The starting design is a 94-residue minibinder that rests helices 1 and 4 against its target, [ribosomal protein bS18]-alanine N-acetyltransferase. All structures and binding effects described here are predicted by computation, not measured in a laboratory.

Target sequence: MVLDDIDEVLLIERDAFTTPWEREAFETELTKNQFACYYVVVVDGKVVGYCGLWKVVDEAQITNVAVASEYRGQSYGESLMRYVMEWLKALGVVSLSLEVRVSNTPAQSLYQKLGFRKAGIRKNYYADNQEDAWVMWVKLNDNDTSN

Starting binder sequence: GPKKKEAYEGIQRLFVKLMMAAKDGYKKEDGEELEAEVASLDAFVNEVASDNPLYKELVDLSKAQAKAVRTGDVAAYKKAESDWQDVFGKLNAQ

Predicted starting complex, target first:
Amino acid sequence: MVLDDIDEVLLIERDAFTTPWEREAFETELTKNQFACYYVVVVDGKVVGYCGLWKVVDEAQITNVAVASEYRGQSYGESLMRYVMEWLKALGVVSLSLEVRVSNTPAQSLYQKLGFRKAGIRKNYYADNQEDAWVMWVKLNDNDTSN
Amino acid sequence: GPKKKEAYEGIQRLFVKLMMAAKDGYKKEDGEELEAEVASLDAFVNEVASDNPLYKELVDLSKAQAKAVRTGDVAAYKKAESDWQDVFGKLNAQ
Repeated sequence: MVLDDIDEVLLIERDAFTTPWEREAFETELTKNQFACYYVVVVDGKVVGYCGLWKVVDEAQITNVAVASEYRGQSYGESLMRYVMEWLKALGVVSLSLEVRVSNTPAQSLYQKLGFRKAGIRKNYYADNQEDAWVMWVKLNDNDTSN
Repeated sequence: GPKKKEAYEGIQRLFVKLMMAAKDGYKKEDGEELEAEVASLDAFVNEVASDNPLYKELVDLSKAQAKAVRTGDVAAYKKAESDWQDVFGKLNAQ
């Protein structure tokens, strides 16, 4: 993700979240947070999804993931997550974690398909309705014997 | 050496934990736990990195961040976070 992507990302953010980030938050993440990594999915020259994460040493945590509502159910979320996971592996990241609403069964099922496992619950995590979150994580390293 | 690399990595991991605690809404219990973690890191930095004052500056800023999380002081947190990033940039420029 680059600064020029932010306008299209904001359209997705405002559609996807009840308390969306503002432009300044994305600008700060891209220009001042050296631990932040942001990715976009582009279809026919249009940004249709994005993922943000914080990478520190050999660990990463997803901060945001969204797909435009008209593009949901077409595997763009899965493709984005697989791309991000392969990129993190190439950088030597050994674990990836995220939070997901306990009510968000489609996202939970996707993450389980990608190899994430439930690691815990954060009580009253979401400010809008005090919903609990599953904490999910996945191990990204494997013991490759291809020396 | 290897212990100084451990301090360098620990400073970064603690900073990201502090950012997550702020994102999670400045919960007092999170701030209390992070203040204890900062104290442990402070002792370690004093032992293994006392020859570089930027390490101590980063730990002191992490302490201000953890206190701000415990007390719910958003403005104090944001100031310390910004200063931390500037000092970390100086450390990496050495």

Helix 1 supplies most of the interface. Its Q12, F15, V16 and M19 gather around the target's F35, while its V16, M19, M20 and K23 lie against the target's W54. Salt bridges flank this aromatic patch, joining binder R13 to target D58 and E59, and binder D24 to target R122. From helix 4, W84, Q85 and F88 meet the target stretch from K32 to F35.

The first variant carries N92S, and predicted binding is essentially unaffected. The binder's N92, on helix 4, only grazes target Q34, and the shorter serine has no lasting contact, so there is probably little to lose. Binder K23 picks up a contact with target T63, but the starting design is retained.

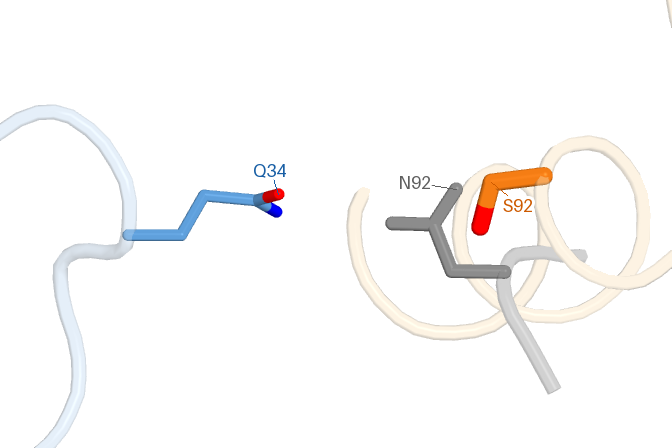
N92S beside target Q34, with the old side chain in gray, the new one in orange and the target in blue. Each close-up shows one of several predicted models, with close polar atoms joined by dashes; some don't hold up in repeat predictions, and the text doesn't count them.

If M19W is introduced into the binder, binding is expected to weaken sharply. The methionine fits against target N33, F35 and W54. With tryptophan the binder cannot be placed reliably, which suggests that a rigid double ring is too bulky for a space that suits a flexible chain.

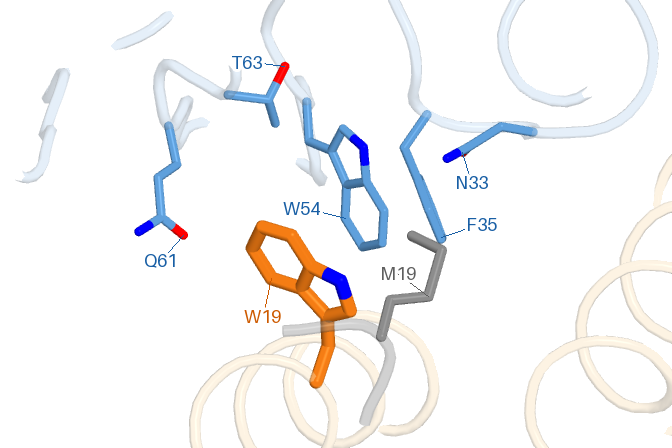
M19W with target N33, F35, W54, Q61 and T63.

L18T appears inconsequential for predicted binding. Although position 18 belongs to the binder's helix 1, neither leucine nor threonine keeps in touch with the target. A residue can sit on the binding helix without being part of the binding surface.

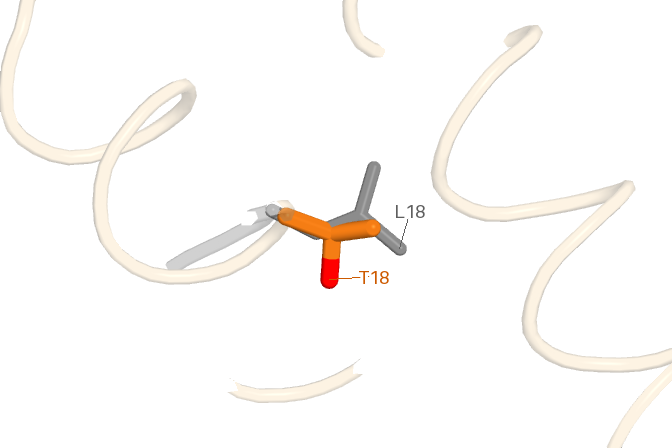
L18T, with no target residue near enough to draw.

The sequence containing E9W is predicted to bind far more loosely. The binder's E9, on helix 1, leans against target V57, a reminder that a charged side chain also has carbons to pack with. Tryptophan may crowd this spot, but the variant yields no dependable structure in which to check.

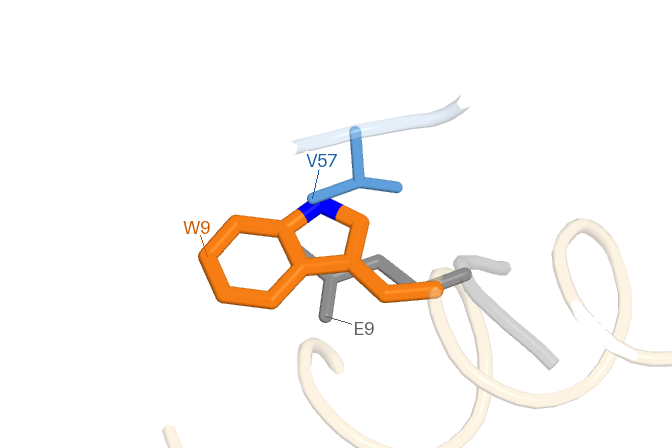
E9W beside target V57.

Computed binding by the R13E variant trails far behind that of the best design so far. Binder R13 lies along target V57 and pairs with the acidic D58 and E59. The variant's position on the target is uncertain, but the likely problem is that glutamate turns this attraction into repulsion.

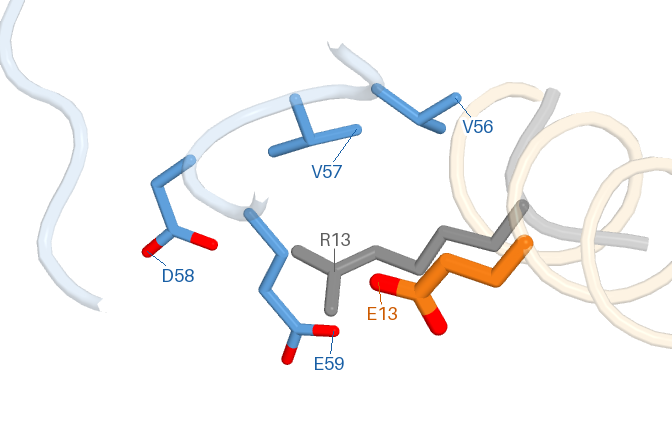
R13E with target V56, V57, D58 and E59.

Here M20R, K23Y and Q85F are examined together, and predicted binding is diminished. Binder R20 stays against target W54, hydrogen bonds to Q61, Y125 and the backbone of I62, and forms a salt bridge with E99. However, binder Y23 gives up the lysine's contact with target W54 and only brushes W21. Binder F85 rests on target T28, K32 and N33, without the glutamine's hydrogen bonds to Q34 and the K32 backbone. The losses may outweigh the gains, though no single swap can be blamed.

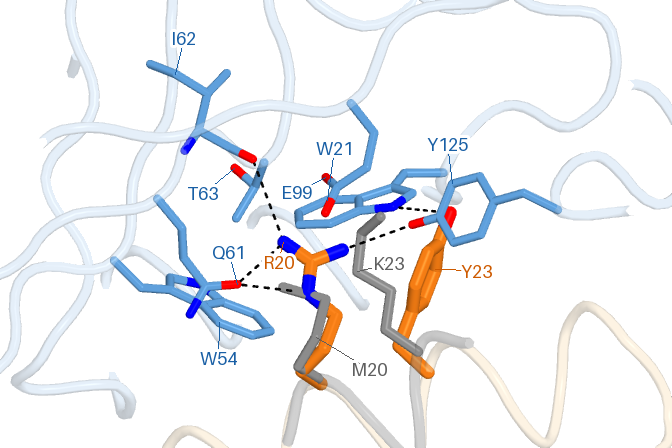
M20R and K23Y with target W21, W54, Q61, I62, T63, E99 and Y125.

If M20E is introduced, binding is expected to stay about the same. The binder's M20 touches target W54 and Q61. Glutamate instead hydrogen bonds to Q61 and pairs with R122, but also approaches the like-charged E99. Meanwhile, binder K23 leaves target W54 for Q61 and E99, and binder V16 and M19 lose touch with target F35. Polar gains seem to offset lost packing, and the swap is not kept.

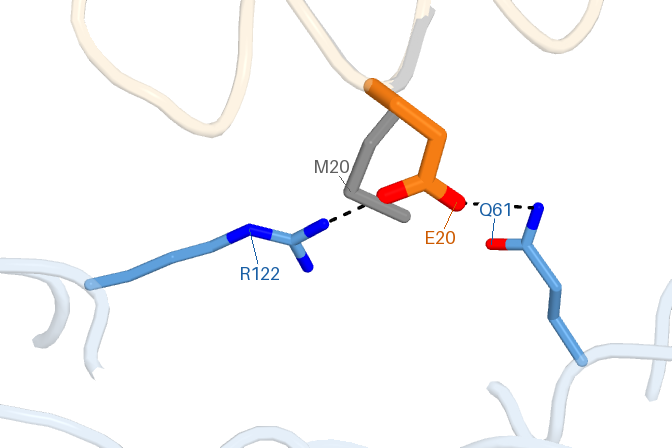
M20E with target Q61 and R122, the old binder superimposed on the new pose.

The combination of M20G, Q85S and F88H appears to matter little for predicted binding. Binder G20 scarcely reaches target W54, binder S85 loses the glutamine's hydrogen bonds, and binder H88 hydrogen bonds to target Q34 where phenylalanine simply packed. The new bond may compensate in part, but the contacts do not fully explain this tolerance.

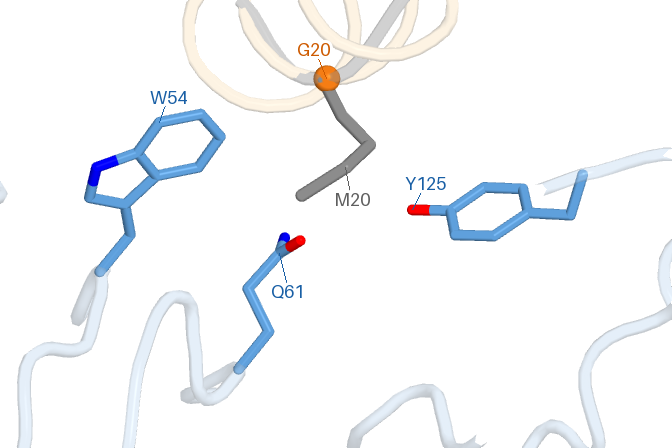
M20G with target W54, Q61 and Y125.

The sequence containing E9L is modelled as binding more loosely. Leucine still touches target V57, but binder R13 loses its own contact with that valine, while binder K27 gains a hydrogen bond to the backbone of target N124. Perhaps E9, one helical turn from R13, helps position the arginine in a way that neither leucine nor tryptophan can.

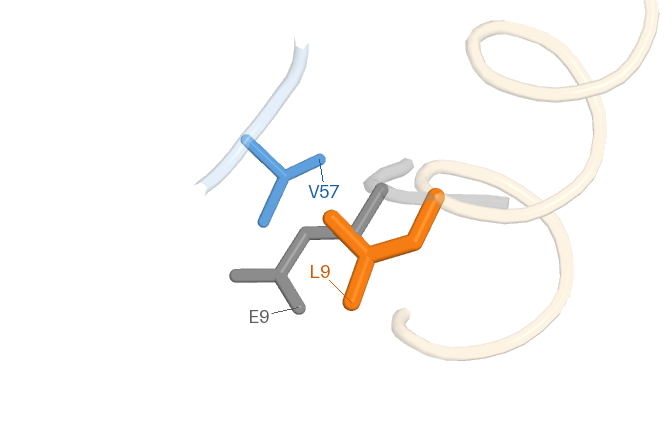
E9L beside target V57.

Predicted binding by the G89K variant surpasses that of the best design so far, until now the starting sequence. Glycine at this helix 4 position offers the target nothing, whereas lysine reaches target Q34. Other contacts appear too: binder Q85 hydrogen bonds to target N33, binder F88 meets target F35, and binder K23 meets target T63. Lysine also favors a helix more than glycine does, so it may steady this part of the binder. G89K is carried forward.

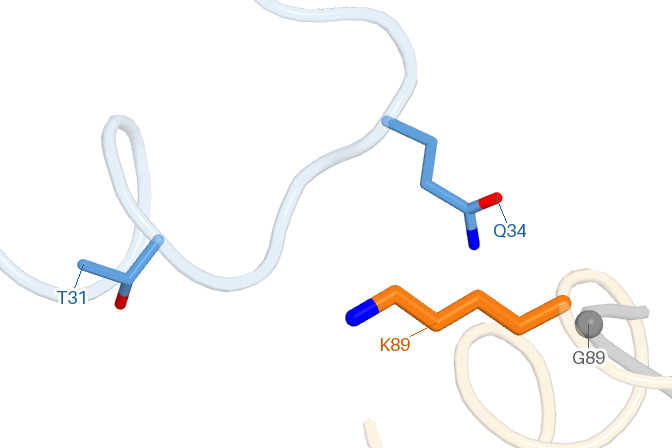
G89K with target T31 and Q34.

Here R13K, M19F and W84A are examined on the G89K background, and predicted binding is greatly diminished. No trustworthy arrangement of the complex emerges. The swaps shorten the binder's partner for target D58 and E59, stiffen the side chain beside target W54, and remove a large ring from target F35. Any or all could be responsible.

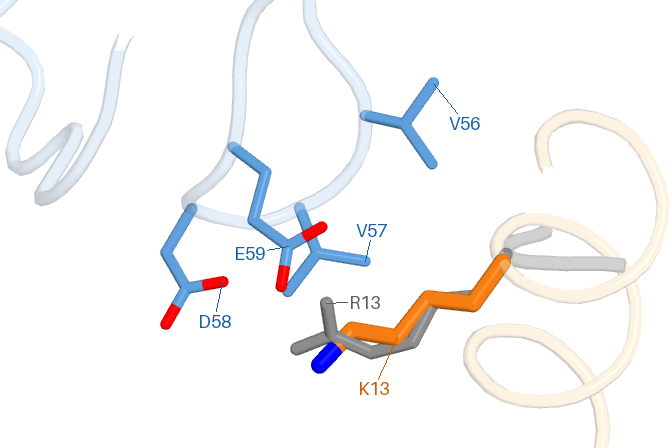
R13K with target V56, V57, D58 and E59.

If W84R is introduced, binding is expected to become much weaker. The binder's tryptophan lies against target F35, whereas arginine finds no stable partner. Binder M19 also loses target N33, and binder Q85 loses hydrogen bonds to target N33 and Q34. The aromatic ring therefore seems to support the fit of its neighbors along this target loop.

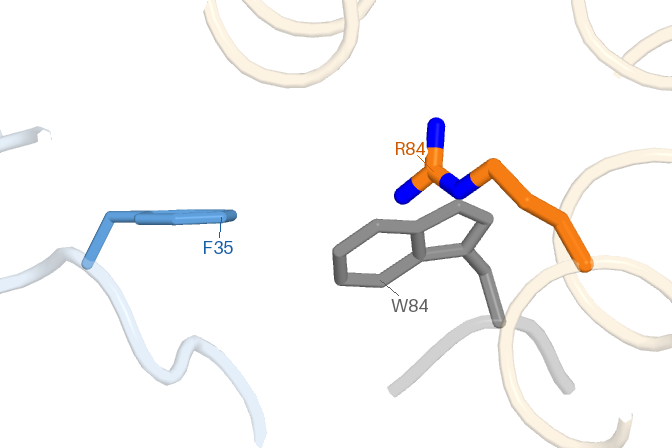
W84R beside target F35.

E37Q appears neutral for computed binding. This position is on the binder's helix 2, and neither side chain engages the target, which probably explains why removing the charge makes so little difference. The G89K design remains the best so far.

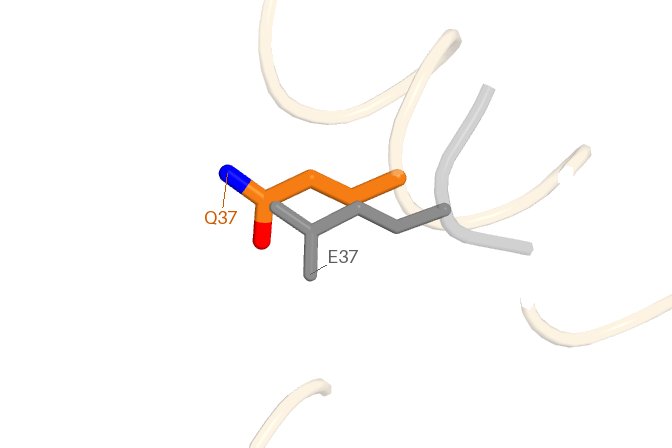
E37Q, with no target residue within drawing range.

The sequence containing Q85R is predicted to bind much more loosely. In the best design so far, binder Q85 hydrogen bonds to target N33 and Q34, with backbone atoms taking part. With arginine, the binder's placement is unresolved. Since serine was tolerated here alongside other swaps, lost bonds may matter less than the arrival of a long, positive side chain near target K32.

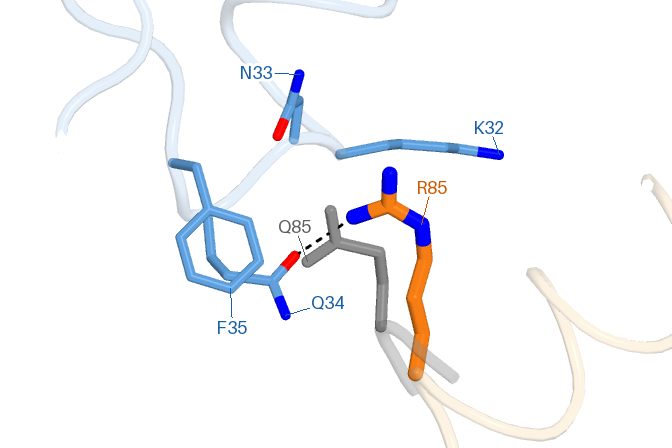
Q85R with target K32, N33, Q34 and F35.

Modelled binding by the D24R variant exceeds that of the best design so far. In that design, binder D24 touches and hydrogen bonds to target Y125 but lacks its original salt bridge to R122. Arginine lies against both of those target residues and reaches E99 to form a salt bridge. That pairing plausibly outweighs the nearby positive charge of R122, and D24R joins G89K.

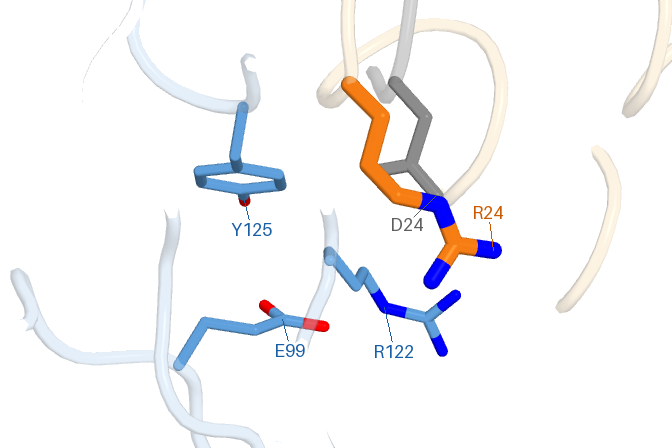
D24R with target E99, R122 and Y125.

Here F15H, M20K and R24D are examined together, and predicted binding is enhanced. Binder H15 keeps the phenylalanine's contact with target F35. Binder K20 exchanges the methionine's packing against target W54 and Q61 for a salt bridge with E99 and a hydrogen bond to Y125, although it sits near R122. The restored binder D24 pairs with target R122 and hydrogen bonds to Y125, while binder K89 loses target Q34.

A reasonable reading is that the target's E99 and R122 now each have an oppositely charged partner, though the contributions of the swaps cannot be separated. All three are carried forward, undoing D24R.

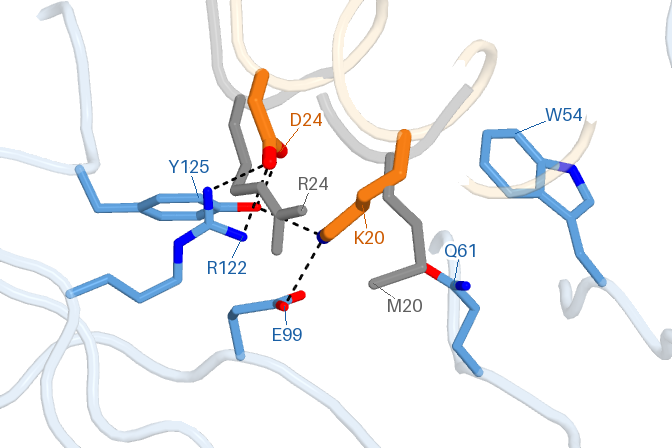
M20K and R24D with target W54, Q61, E99, R122 and Y125.

If M19R, K27E and D86V are introduced, binding is expected to weaken severely. The binder adopts a different pose. Its position 19 abandons target N33, F35 and W54 for V56, V57 and a salt bridge with E59. Binder V86 touches target R122 where the aspartate paired with K32, and binder E27 loses the lysine's faint contact with target N124 and Y125. A charge in the aromatic patch may drive the rearrangement, but the other swaps could contribute. None is kept.

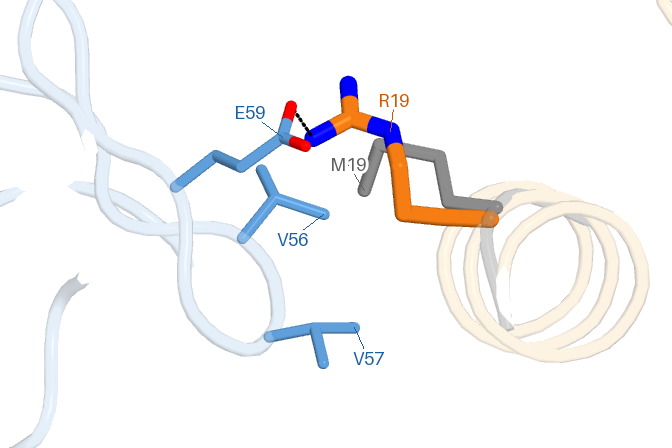
M19R with target V56, V57 and E59, the old binder superimposed on the new pose.

The best design overall differs from the start by F15H, M20K and G89K. Its interface is modelled with confidence, and its predicted binding is far better than that of the starting design.

Final binder sequence: GPKKKEAYEGIQRLHVKLMKAAKDGYKKEDGEELEAEVASLDAFVNEVASDNPLYKELVDLSKAQAKAVRTGDVAAYKKAESDWQDVFKKLNAQ

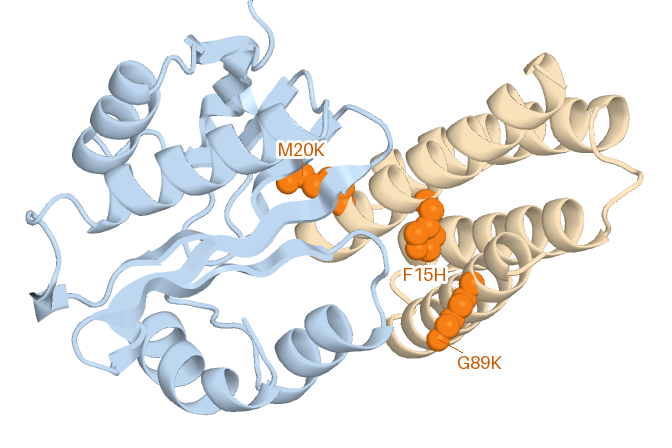
The final complex, with the target in pale blue, the binder in pale orange and the side chains changed by F15H, M20K and G89K as orange spheres.

The predictions favor a binder that covers the target's F35 and W54 with well-fitted nonpolar side chains: V16, a flexible M19 and an aromatic W84, with either phenylalanine or histidine at 15. On one flank, they favor binder R13 facing target D58 and E59, with E9 retained beside it. On the other, they favor a positive side chain reaching target E99, best realized with binder K20 alongside a D24 that pairs with target R122.

On helix 4, the preferred design has Q85 hydrogen bonding to target N33 and Q34, D86 pairing with target K32, and lysine rather than glycine at 89. Binder positions 18, 37 and 92 are indifferent to the swaps tried. The predictions argue against tryptophan at 19, leucine or tryptophan at 9, a negative charge at 13, and arginine at 84 or 85.